The target was a LOB domain-containing protein from Magnoliopsida.

Target sequence: MSCNGCRVLRKGCSESCMLRSCLQWIEGTEAQGHATVFVAKFFGRAGLMSFISAVVENQRPDLFRSLLYEACGRTVDPVNGAVGLLWSGNWHICEAAVQSVLRGDRIISDLDSQAKKKRSESPSSFVVEGI

Starting nanobody, numbered sequentially along the chain: DVQLVESGGGLVQAGGSLGLSCAASGTISKEYLEGWYRQAPGKQREMVATSNSRGVTNYADSAKGRFTISRDNAKNTVYLQMNSLKPEDTAVYYCNYLQFISSLFMLEYWGQGTQVTVSS

Backbone model:
């Protein structure tokens, strides 16, 4: 039976599927699909499969989780990504973004809130929309 | 590989204090986040307090002013000092440790949890 990742990507699947093991840490078939689509959209399907194939099977859940956090982190903070959010004391923003993706919701960035702060002290602004 | 050893849970009266500790062993990166989460029966696990490798802390609103996270670098141990405890603080408390071993590879570890019960 096809894993939820291969199903949403519309690719072939087998019992030896590398993507199946990546998703086992995610509770719920819809959340697994949402995460897969988001990560594949961000890194590309070929890029995602390349990352997965570069590690042994027992590392694949941690790798996929890391890719999800980085995709979310770079959506929120394109310059610094997930590790930068951890570094600046803003990990909760990265975590919230991940939860939004798992629910199938759009990421609402706290950077948008900070950008509004800067705009309210200046008449012009640049608005960055999320993926 | 990181191992977490929790201690300090127990039964305490409302208004009392309790200290939790979590000793981490194994390879520790320069980029980490550590902290305490709790889960009451029938509720989702929630953040209580976190501290990153640069000493930046965050507290849940329910913990501010009553709880203090701190670290002993020599022992690689994180503490949660809980004062002015209330019955609603009753939960299983979990130690959490997250590290980046590279920019695209992170690992997260959880303790097994320690029960804190606050009686009225």
């Amino acid at each position: 039976m096809s894993c939820n990742g291969c199903r949403v990507l519309r690719k072939g699947c087998s019992e030896s599927c590398m993507l199946r093991s990546c998703l086992q840490w995610i509770e719920g078939t819809e959340a697994q699909g949402h995460a897969t689509v988001f990560v594949a959209k961000f890194f590309g399907r070929a890029g995602l499969m390349s990352f997965i194939s570069a590690v042994v099977e027992n590392q694949r859940p941690d790798l996929f989780r890391s890719l999800l956090y980085e995709a979310c982190g770079r959506t929120v903070d394109p310059v610094n990504g997930a590790v930068g959010l951890l570094w600046s004391g803003n990990w909760h923003i990265c975590e919230a973004a991940v939860q939004s993706v798992l629910r199938g919701d759009r990421i609402i960035s706290d950077l948008d809130s900070q950008a509004k702060k800067k705009r309210s002290e200046s008449p012009s602004s640049f608005v960055v929309e999320g993926i | 590989d990181v191992q977490l050893v929790e201690s300090g849970g127990g039964l305490v009266q409302a208004g009392g204090s309790l200290g939790l500790s979590c000793a981490a062993s194994g390879t520790i990166s320069k980029e980490y986040l550590e902290g305490w989460y709790r889960q009451a029966p029938g509720k989702q696990r929630e953040m209580v307090a976190t501290s990153n490798s640069r000493g930046v802390t965050n507290y849940a609103d329910s913990a501010k002013g009553r709880f203090t996270i701190s670290r002993d670098n020599a022992k690689n141990t994180v503490y949660l000092q809980m004062n002015s405890l209330k019955p609603e603080d009753t939960a299983v408390y979990y130690c959490n440790y997250l590290q980046f071993i590279s920019s695209l590879f992170m690992l997260e570890y959880w303790g097994q949890g320690t029960q804190v019960t606050v009686s009225s």

All structures and binding effects described here were predicted by computation, and none was measured in an experiment.

The first mutant carried Leu98Thr in the binder's CDR3, where the leucine had rested against target Trp91. Predicted affinity was essentially unchanged, and the starting design remained the running best. Threonine still reached Trp91, suggesting that a smaller side chain could serve here. Elsewhere, binder Tyr37 gained a hydrogen bond to target Glu95, while binder Glu108 lost its salt bridge to target Arg65.

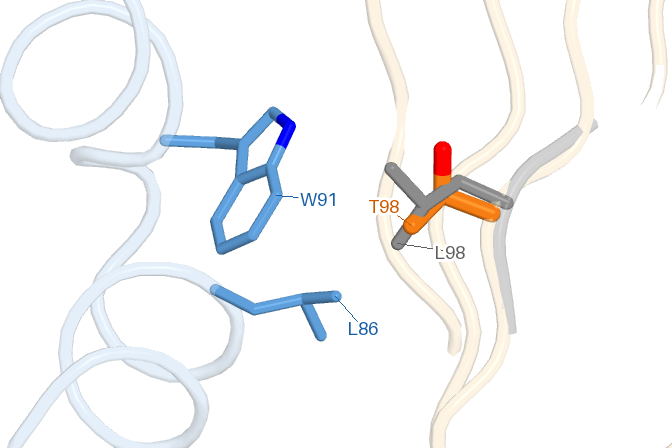
Leu98Thr is shown with the old side chain in gray, the new one in orange, and target Leu86 and Trp91 in blue. In every panel, a dashed line is a polar contact in that particular model; the discussion ignores those that don't recur across predictions.

The next mutant combined Phe105Tyr and Leu107Phe in CDR3. Phe105 had packed against target Asp62 and Leu63, and Leu107 against Asp62. The pair was predicted to weaken binding and was dropped. Tyr105 touched only Leu63, while Phe107 stayed against Asp62. The bulkier residue at 107 may have drawn its neighbor away from Asp62, although the two effects were not separated.

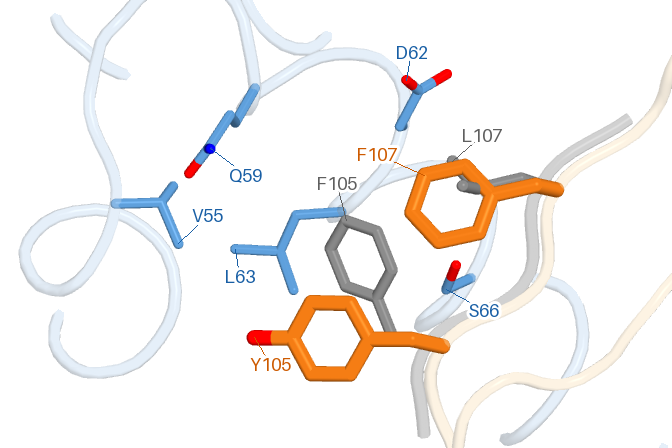
Phe105Tyr and Leu107Phe are shown near target Gln59, Asp62, Leu63 and Ser66.

Phe105Tyr was then paired with Met106Phe. In CDR3, beside the contact of Phe105 with target Asp62 and Leu63, Met106 had lain among target Arg65, Ser66, Tyr69 and Trp91, its backbone hydrogen-bonded to Ser66. Predicted affinity increased, and this mutant became the running best. Tyr105 kept both neighbors, and Phe106 retained the backbone bond and the packing with Ser66, Tyr69 and Trp91. A rigid ring plausibly suited these aromatic surroundings better than a flexible methionine, but neither mutation was tested alone.

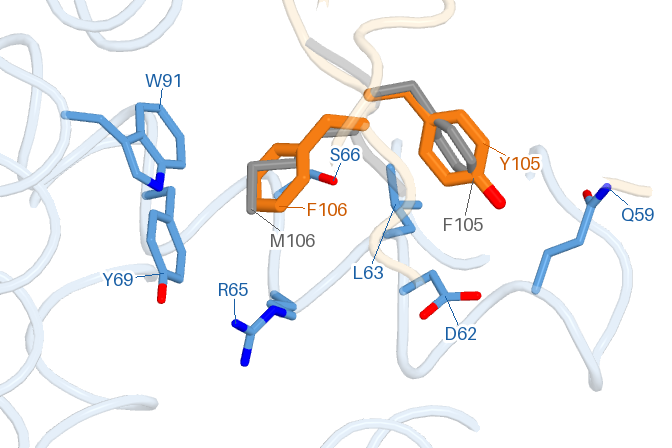
Met106Phe and Phe105Tyr are shown with target Asp62, Leu63, Arg65, Ser66, Tyr69 and Trp91.

On this background, Asn58Gln in CDR2 was combined with Leu98Ile in CDR3. Asn58 had only grazed target Gly89 and His92, while Leu98 lay against target Trp91. The mutant scored level with the running best and was not kept. Gln58 made a hydrogen bond to the backbone of Gly89, and Ile98 preserved the Trp91 contact. Both mutations conserved the original chemistry, which probably explained the lack of effect.

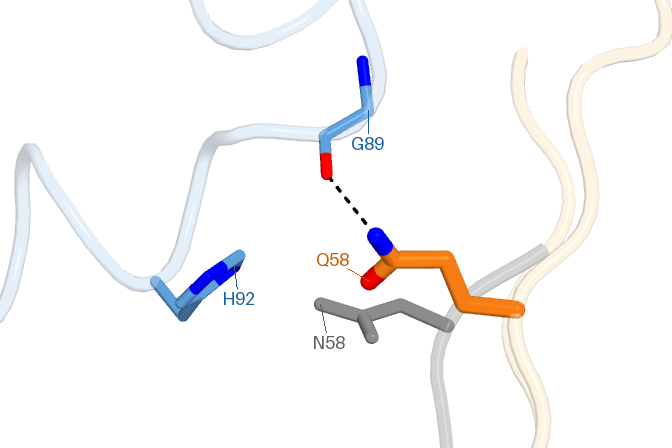
Asn58Gln is shown beside target Gly89 and His92.

Leu98Phe and Tyr105Gly changed the CDR3 residues that met target Trp91 and target Asp62 and Leu63, respectively. This mutant was expected to be a far weaker binder and was discarded. It could not be placed reliably on the target, so its contacts were unknown. A large ring at 98 might have crowded Trp91, and glycine at 105 might have loosened the loop while removing a side chain from the interface.

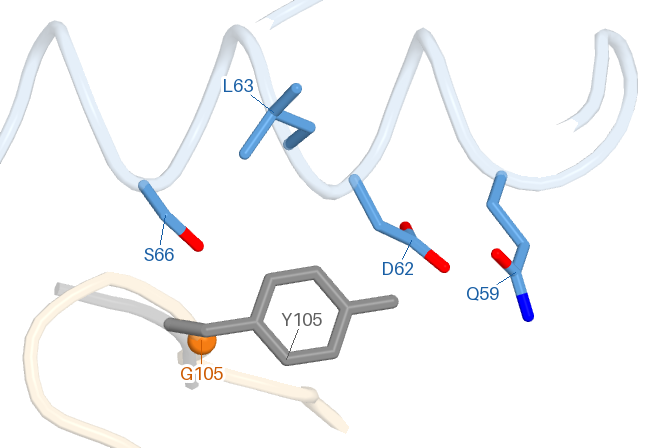
The site of Tyr105Gly is shown with target Gln59, Asp62, Leu63 and Ser66.

Another mutant joined Asn58Gln to Leu104Val. Asn58 had sat at the edge of target Gly89 and His92, and Leu104 in CDR3 had touched target Phe51 and Glu70. The mutations were predicted to be harmless but brought no gain, so the running best stood. Gln58 again bonded to the Gly89 backbone. The shorter Val104 kept Glu70 and exchanged Phe51 for target Ser66, apparently an even trade.

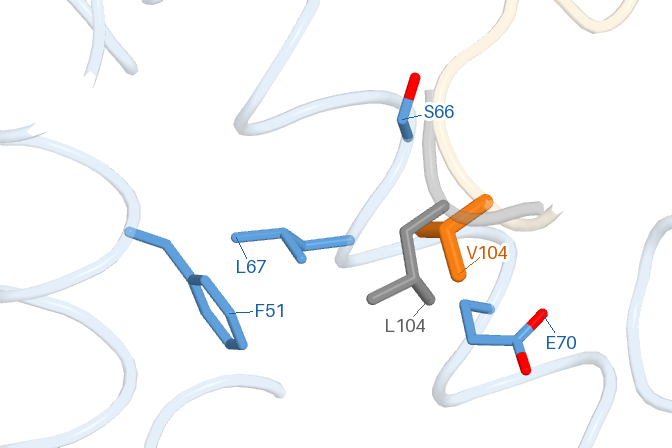
Leu104Val is shown among target Phe51, Ser66, Leu67 and Glu70.

Asn58Gln was also tried with Tyr105His, altering both the light CDR2 contact with target Gly89 and His92 and the CDR3 ring that covered target Asp62 and Leu63. Predicted affinity decreased, and the mutant was set aside. Gln58 touched Gly89 and bonded to its backbone, whereas His105 kept only Leu63. Since Asn58Gln had appeared in two neutral mutants, histidine was the likelier cause, perhaps because its polar ring fitted this helical surface poorly.

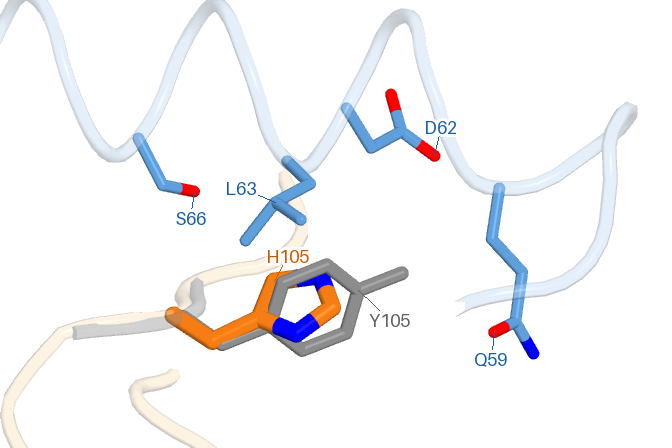
Tyr105His is shown against target Gln59, Asp62, Leu63 and Ser66.

The single mutation Tyr105Thr removed the same ring from target Asp62 and Leu63. Predicted binding hardly changed, and the running best kept its tyrosine. Thr105 only brushed target Leu63 and Ser66, but binder Leu104 gained a contact with target Leu67. An aromatic residue was therefore not essential at 105, possibly because neighboring packing could make up for its loss.

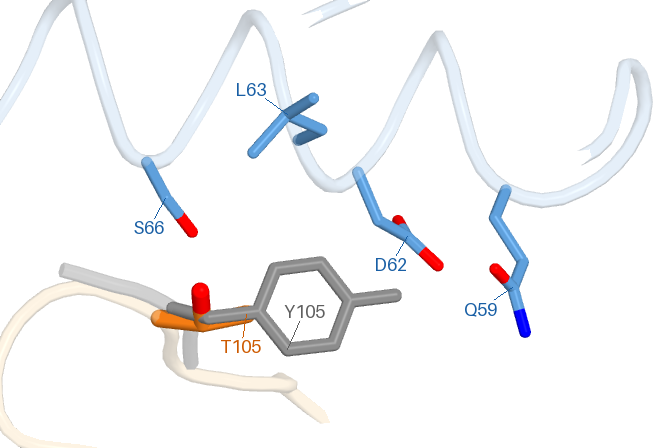
Tyr105Thr is shown with target Gln59, Asp62, Leu63 and Ser66.

Tyr105Asp likewise replaced the tyrosine lying on target Asp62 and Leu63 with a short side chain. It was predicted to weaken binding greatly and was not retained. Asp105 made only a glancing contact with target Ser66, and binder Leu107 lost its contact with Asp62. Small size alone was an unlikely cause, because threonine had been tolerated. More probably, the new carboxylate was repelled by Asp62 and was costly to place near the nonpolar Leu63.

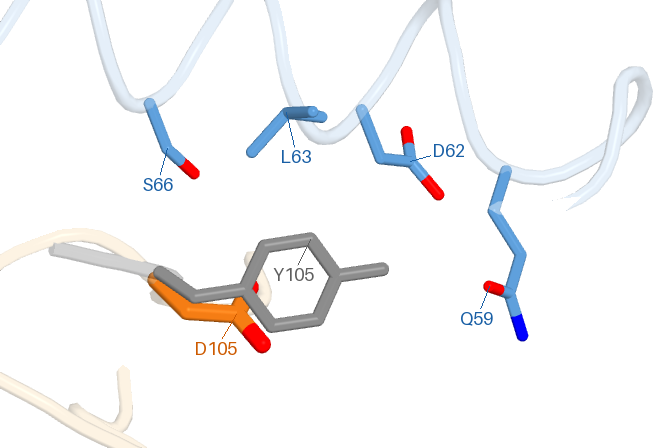
Tyr105Asp is shown near target Gln59, Asp62, Leu63 and Ser66.

Val56Pro in CDR2 came together with Phe100Leu in CDR3. Val56 had touched target Gly89, and Phe100 had occupied a hydrophobic patch formed by target Ala82, Val83, Leu86 and Trp91. The mutant scored below the running best and was dropped. Pro56 scarcely reached target Trp87, Leu100 met only Val83 and Trp87, and binder Glu31 lost a hydrogen bond to Trp87. Either altered packing on the patch or proline's constraint on the CDR2 backbone could have been responsible.

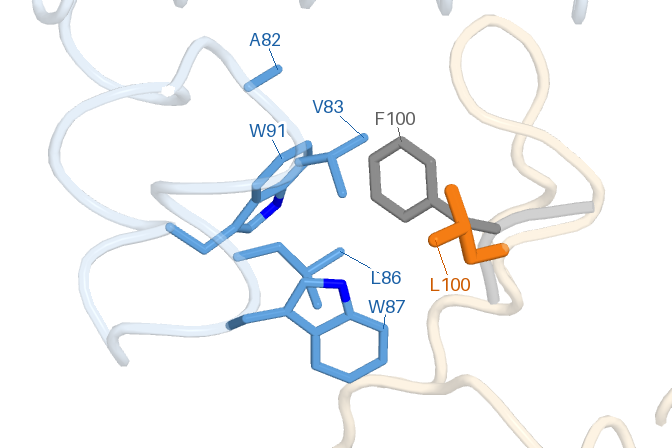
Phe100Leu is shown with target Ala82, Val83, Leu86, Trp87 and Trp91.

The following mutant carried Glu31Ile in CDR1 and Ser103Arg in CDR3. Glu31 had leaned on target Trp87 and hydrogen-bonded to it, while Ser103 had hardly reached target Glu70. Together the mutations were predicted to strengthen binding, and both entered the running best. Ile31 packed against target Val83 and Trp87. Arg103 touched Val83 and bonded to the backbone of target Asn80, despite approaching the like charge of target Arg74. Binder Arg54 also gained a hydrogen bond to the Trp87 backbone. Better nonpolar coverage and the longer reach of arginine may both have contributed.

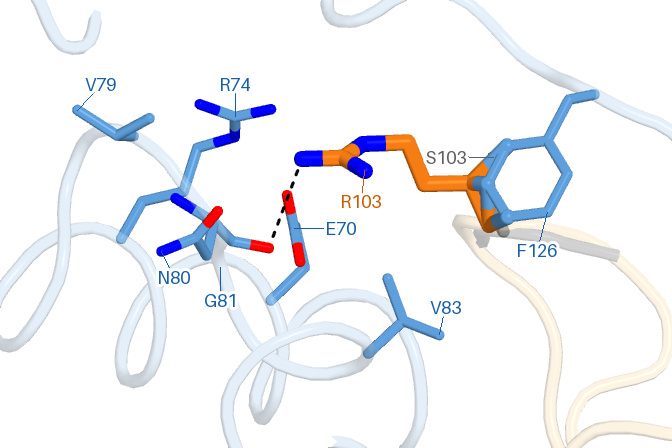
Ser103Arg is shown near target Glu70, Arg74, Asn80 and Val83.

Asn58Glu and Phe100Ala were examined next. In the running best, Asn58 bonded to the backbone of target Gly89, and Phe100 covered target Ala82, Val83, Leu86 and Trp91. Predicted affinity stayed about the same, and neither mutation was adopted. Ala100 kept only a faint contact with Val83. However, Glu58 lay against target Gly89, Asn90 and His92 and hydrogen-bonded to the histidine, binder Tyr37 bonded to target Glu95, and binder Leu98 reached Leu86. These gains may have offset the missing ring, or the ring may have mattered less than its contacts suggested.

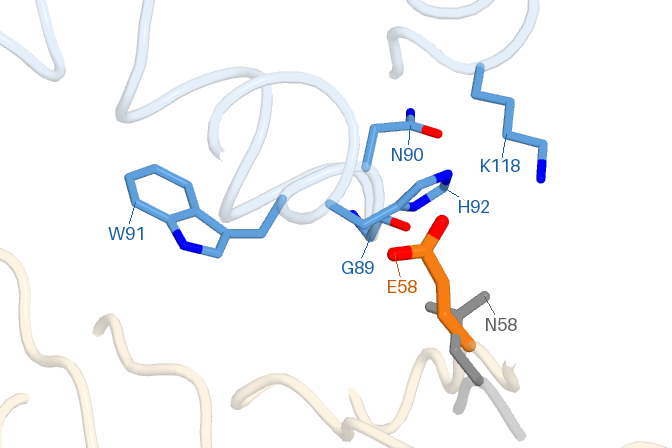
Asn58Glu is shown beside target Gly89, Asn90, Trp91 and His92.

Leu33Val in CDR1 was paired with Arg103Asn in CDR3. Leu33 had rested on target Leu86 and Trp91, while Arg103 had reached target Val83 and the Asn80 backbone. Predicted affinity decreased sharply, leaving the running best in place. Val33 kept both partners, but Asn103 lost the hydrogen bond and only skimmed target Val83 and Ile131. The visible loss was at 103, although looser packing by the shorter valine could also have mattered.

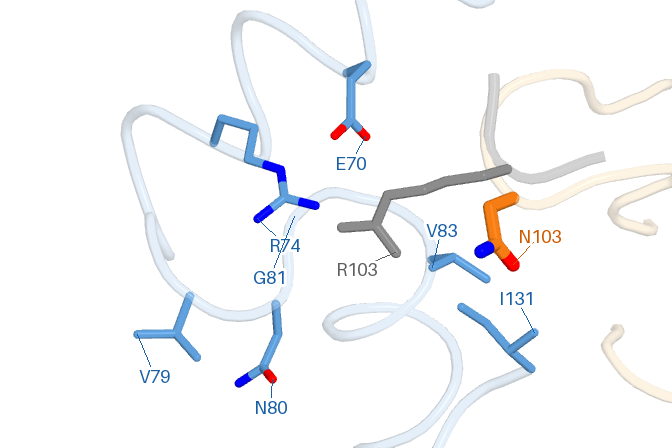
Arg103Asn is shown with target Arg74, Asn80, Val83 and Ile131.

Asn52Leu and Arg54Met both lay in CDR2. Asn52 had hydrogen-bonded to the backbone of target Leu86 and Trp87, and Arg54 had lain against Trp87 and bonded to its backbone. The pair was predicted to be very harmful and was discarded. No dependable model of the complex emerged. Neither new side chain could donate a hydrogen bond, so the loss of these backbone anchors was a reasonable, though unconfirmed, explanation.

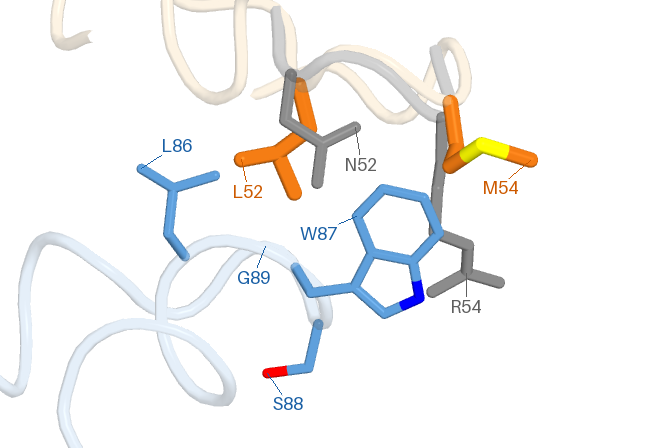
Asn52Leu and Arg54Met are shown laid onto the earlier design's pose, beside target Leu86, Trp87, Ser88 and Gly89.

Leu98Met returned to the CDR3 residue that touched target Trp91. The mutant was expected to bind about as well as the running best and was not carried forward. Methionine reached target Leu86 as well as Trp91, and binder Leu104 picked up target Leu67. The added contacts brought no evident benefit, consistent with a position that accepted several side chains of moderate size.

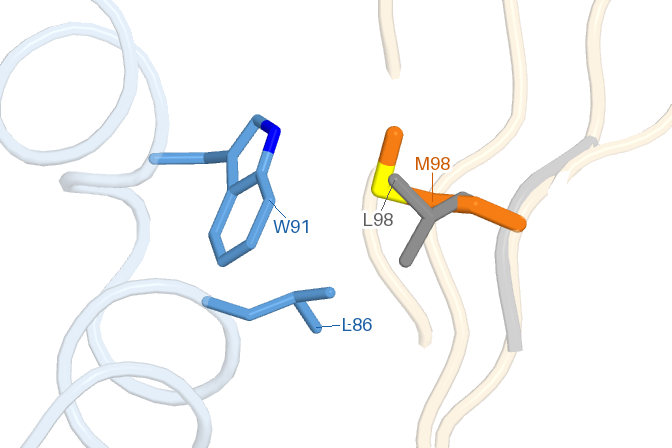
Leu98Met is shown against target Leu86 and Trp91.

Asn58Ser shortened the CDR2 residue that bonded to the backbone of target Gly89. The mutation was predicted to be helpful, and this mutant became the running best. Ser58 preserved the bond. In the binder's framework, Tyr37 now packed against target Glu95 and hydrogen-bonded to it, and Met47 met target His92. Meanwhile, binder Ile31 and Arg103 lost contact with target Val83, and binder Arg54 lost its bond to target Trp87. The shorter side chain may have let the framework settle closer, although the local contacts alone did not explain the gain.

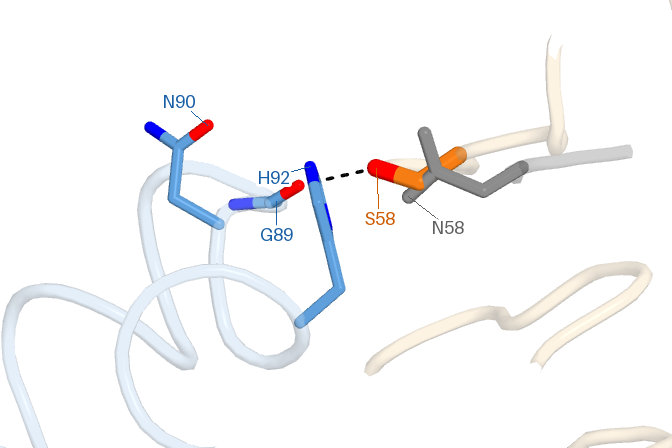
Asn58Ser is shown with target Gly89, Asn90 and His92.

Ser58Thr added a methyl group to the serine that bonded to target Gly89. It made no appreciable difference to predicted affinity, so serine stayed. Thr58 formed the same backbone hydrogen bond, suggesting that either short hydroxyl side chain could fill this role.

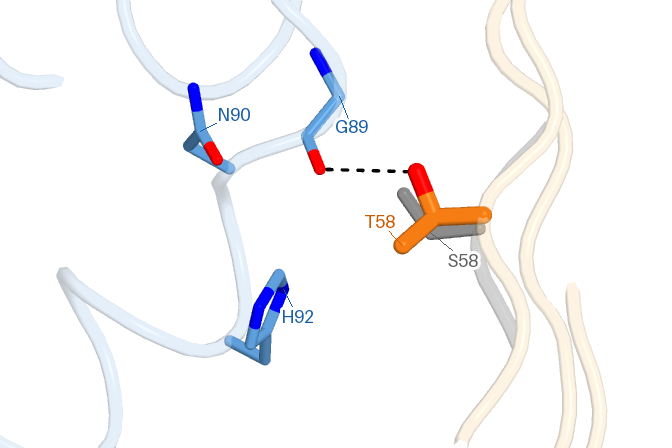
Ser58Thr is shown beside target Gly89, Asn90 and His92.

The best design overall carried Glu31Ile, Asn58Ser, Ser103Arg, Phe105Tyr and Met106Phe. It was expected to be a far stronger binder than the starting nanobody, and its interface was modelled with confidence.

Final sequence: DVQLVESGGGLVQAGGSLGLSCAASGTISKIYLEGWYRQAPGKQREMVATSNSRGVTSYADSAKGRFTISRDNAKNTVYLQMNSLKPEDTAVYYCNYLQFISRLYFLEYWGQGTQVTVSS

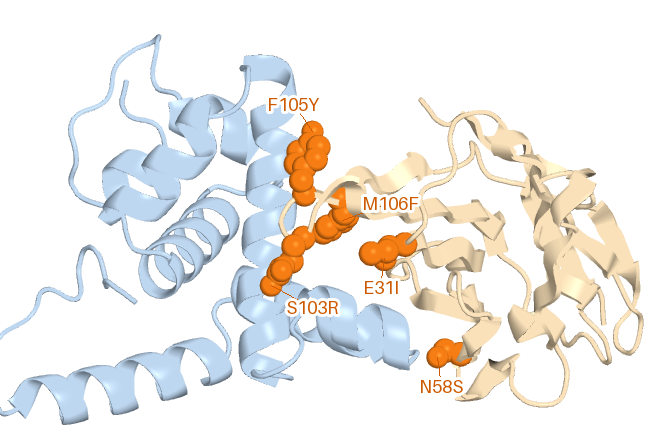
The final complex is shown with the target in pale blue, the binder in pale orange, and the side chains that differ from the start as orange spheres.

Taken together, the predictions favored a binder that covered the target's helical surface with nonpolar side chains. Binder Ile31, Leu33, Leu98 and Phe100 lay over the patch around target Leu86, Trp87 and Trp91. An aromatic residue at binder position 106 met target Tyr69 and Trp91, flanked by Leu104, Tyr105 and Leu107, which together covered target Phe51, Asp62, Leu63, Leu67 and Glu70. Binder position 98 tolerated threonine, isoleucine and methionine, and position 105 tolerated threonine.

Around this core, the predictions favored hydrogen bonds to the target backbone, from binder Asn52 to Leu86 and Trp87 and from a serine or threonine at 58 to Gly89. Binder Tyr37 and Glu108 added polar contacts with target Glu95 and Arg65, respectively. Arginine at 103 was favored together with Ile31, although its contacts did not persist in the final model.

The clearest thing to avoid was a negative charge at binder position 105, next to target Asp62. Predicted binding also fell steeply when Asn52 and Arg54 were both made nonpolar, when Leu98Phe accompanied Tyr105Gly, and when Leu33Val accompanied Arg103Asn. Smaller predicted losses came with the mutants containing Leu107Phe, Tyr105His, or Val56Pro and Phe100Leu. Apart from Tyr105Asp, these warnings rested on double mutants and applied most securely to the pairs as tested.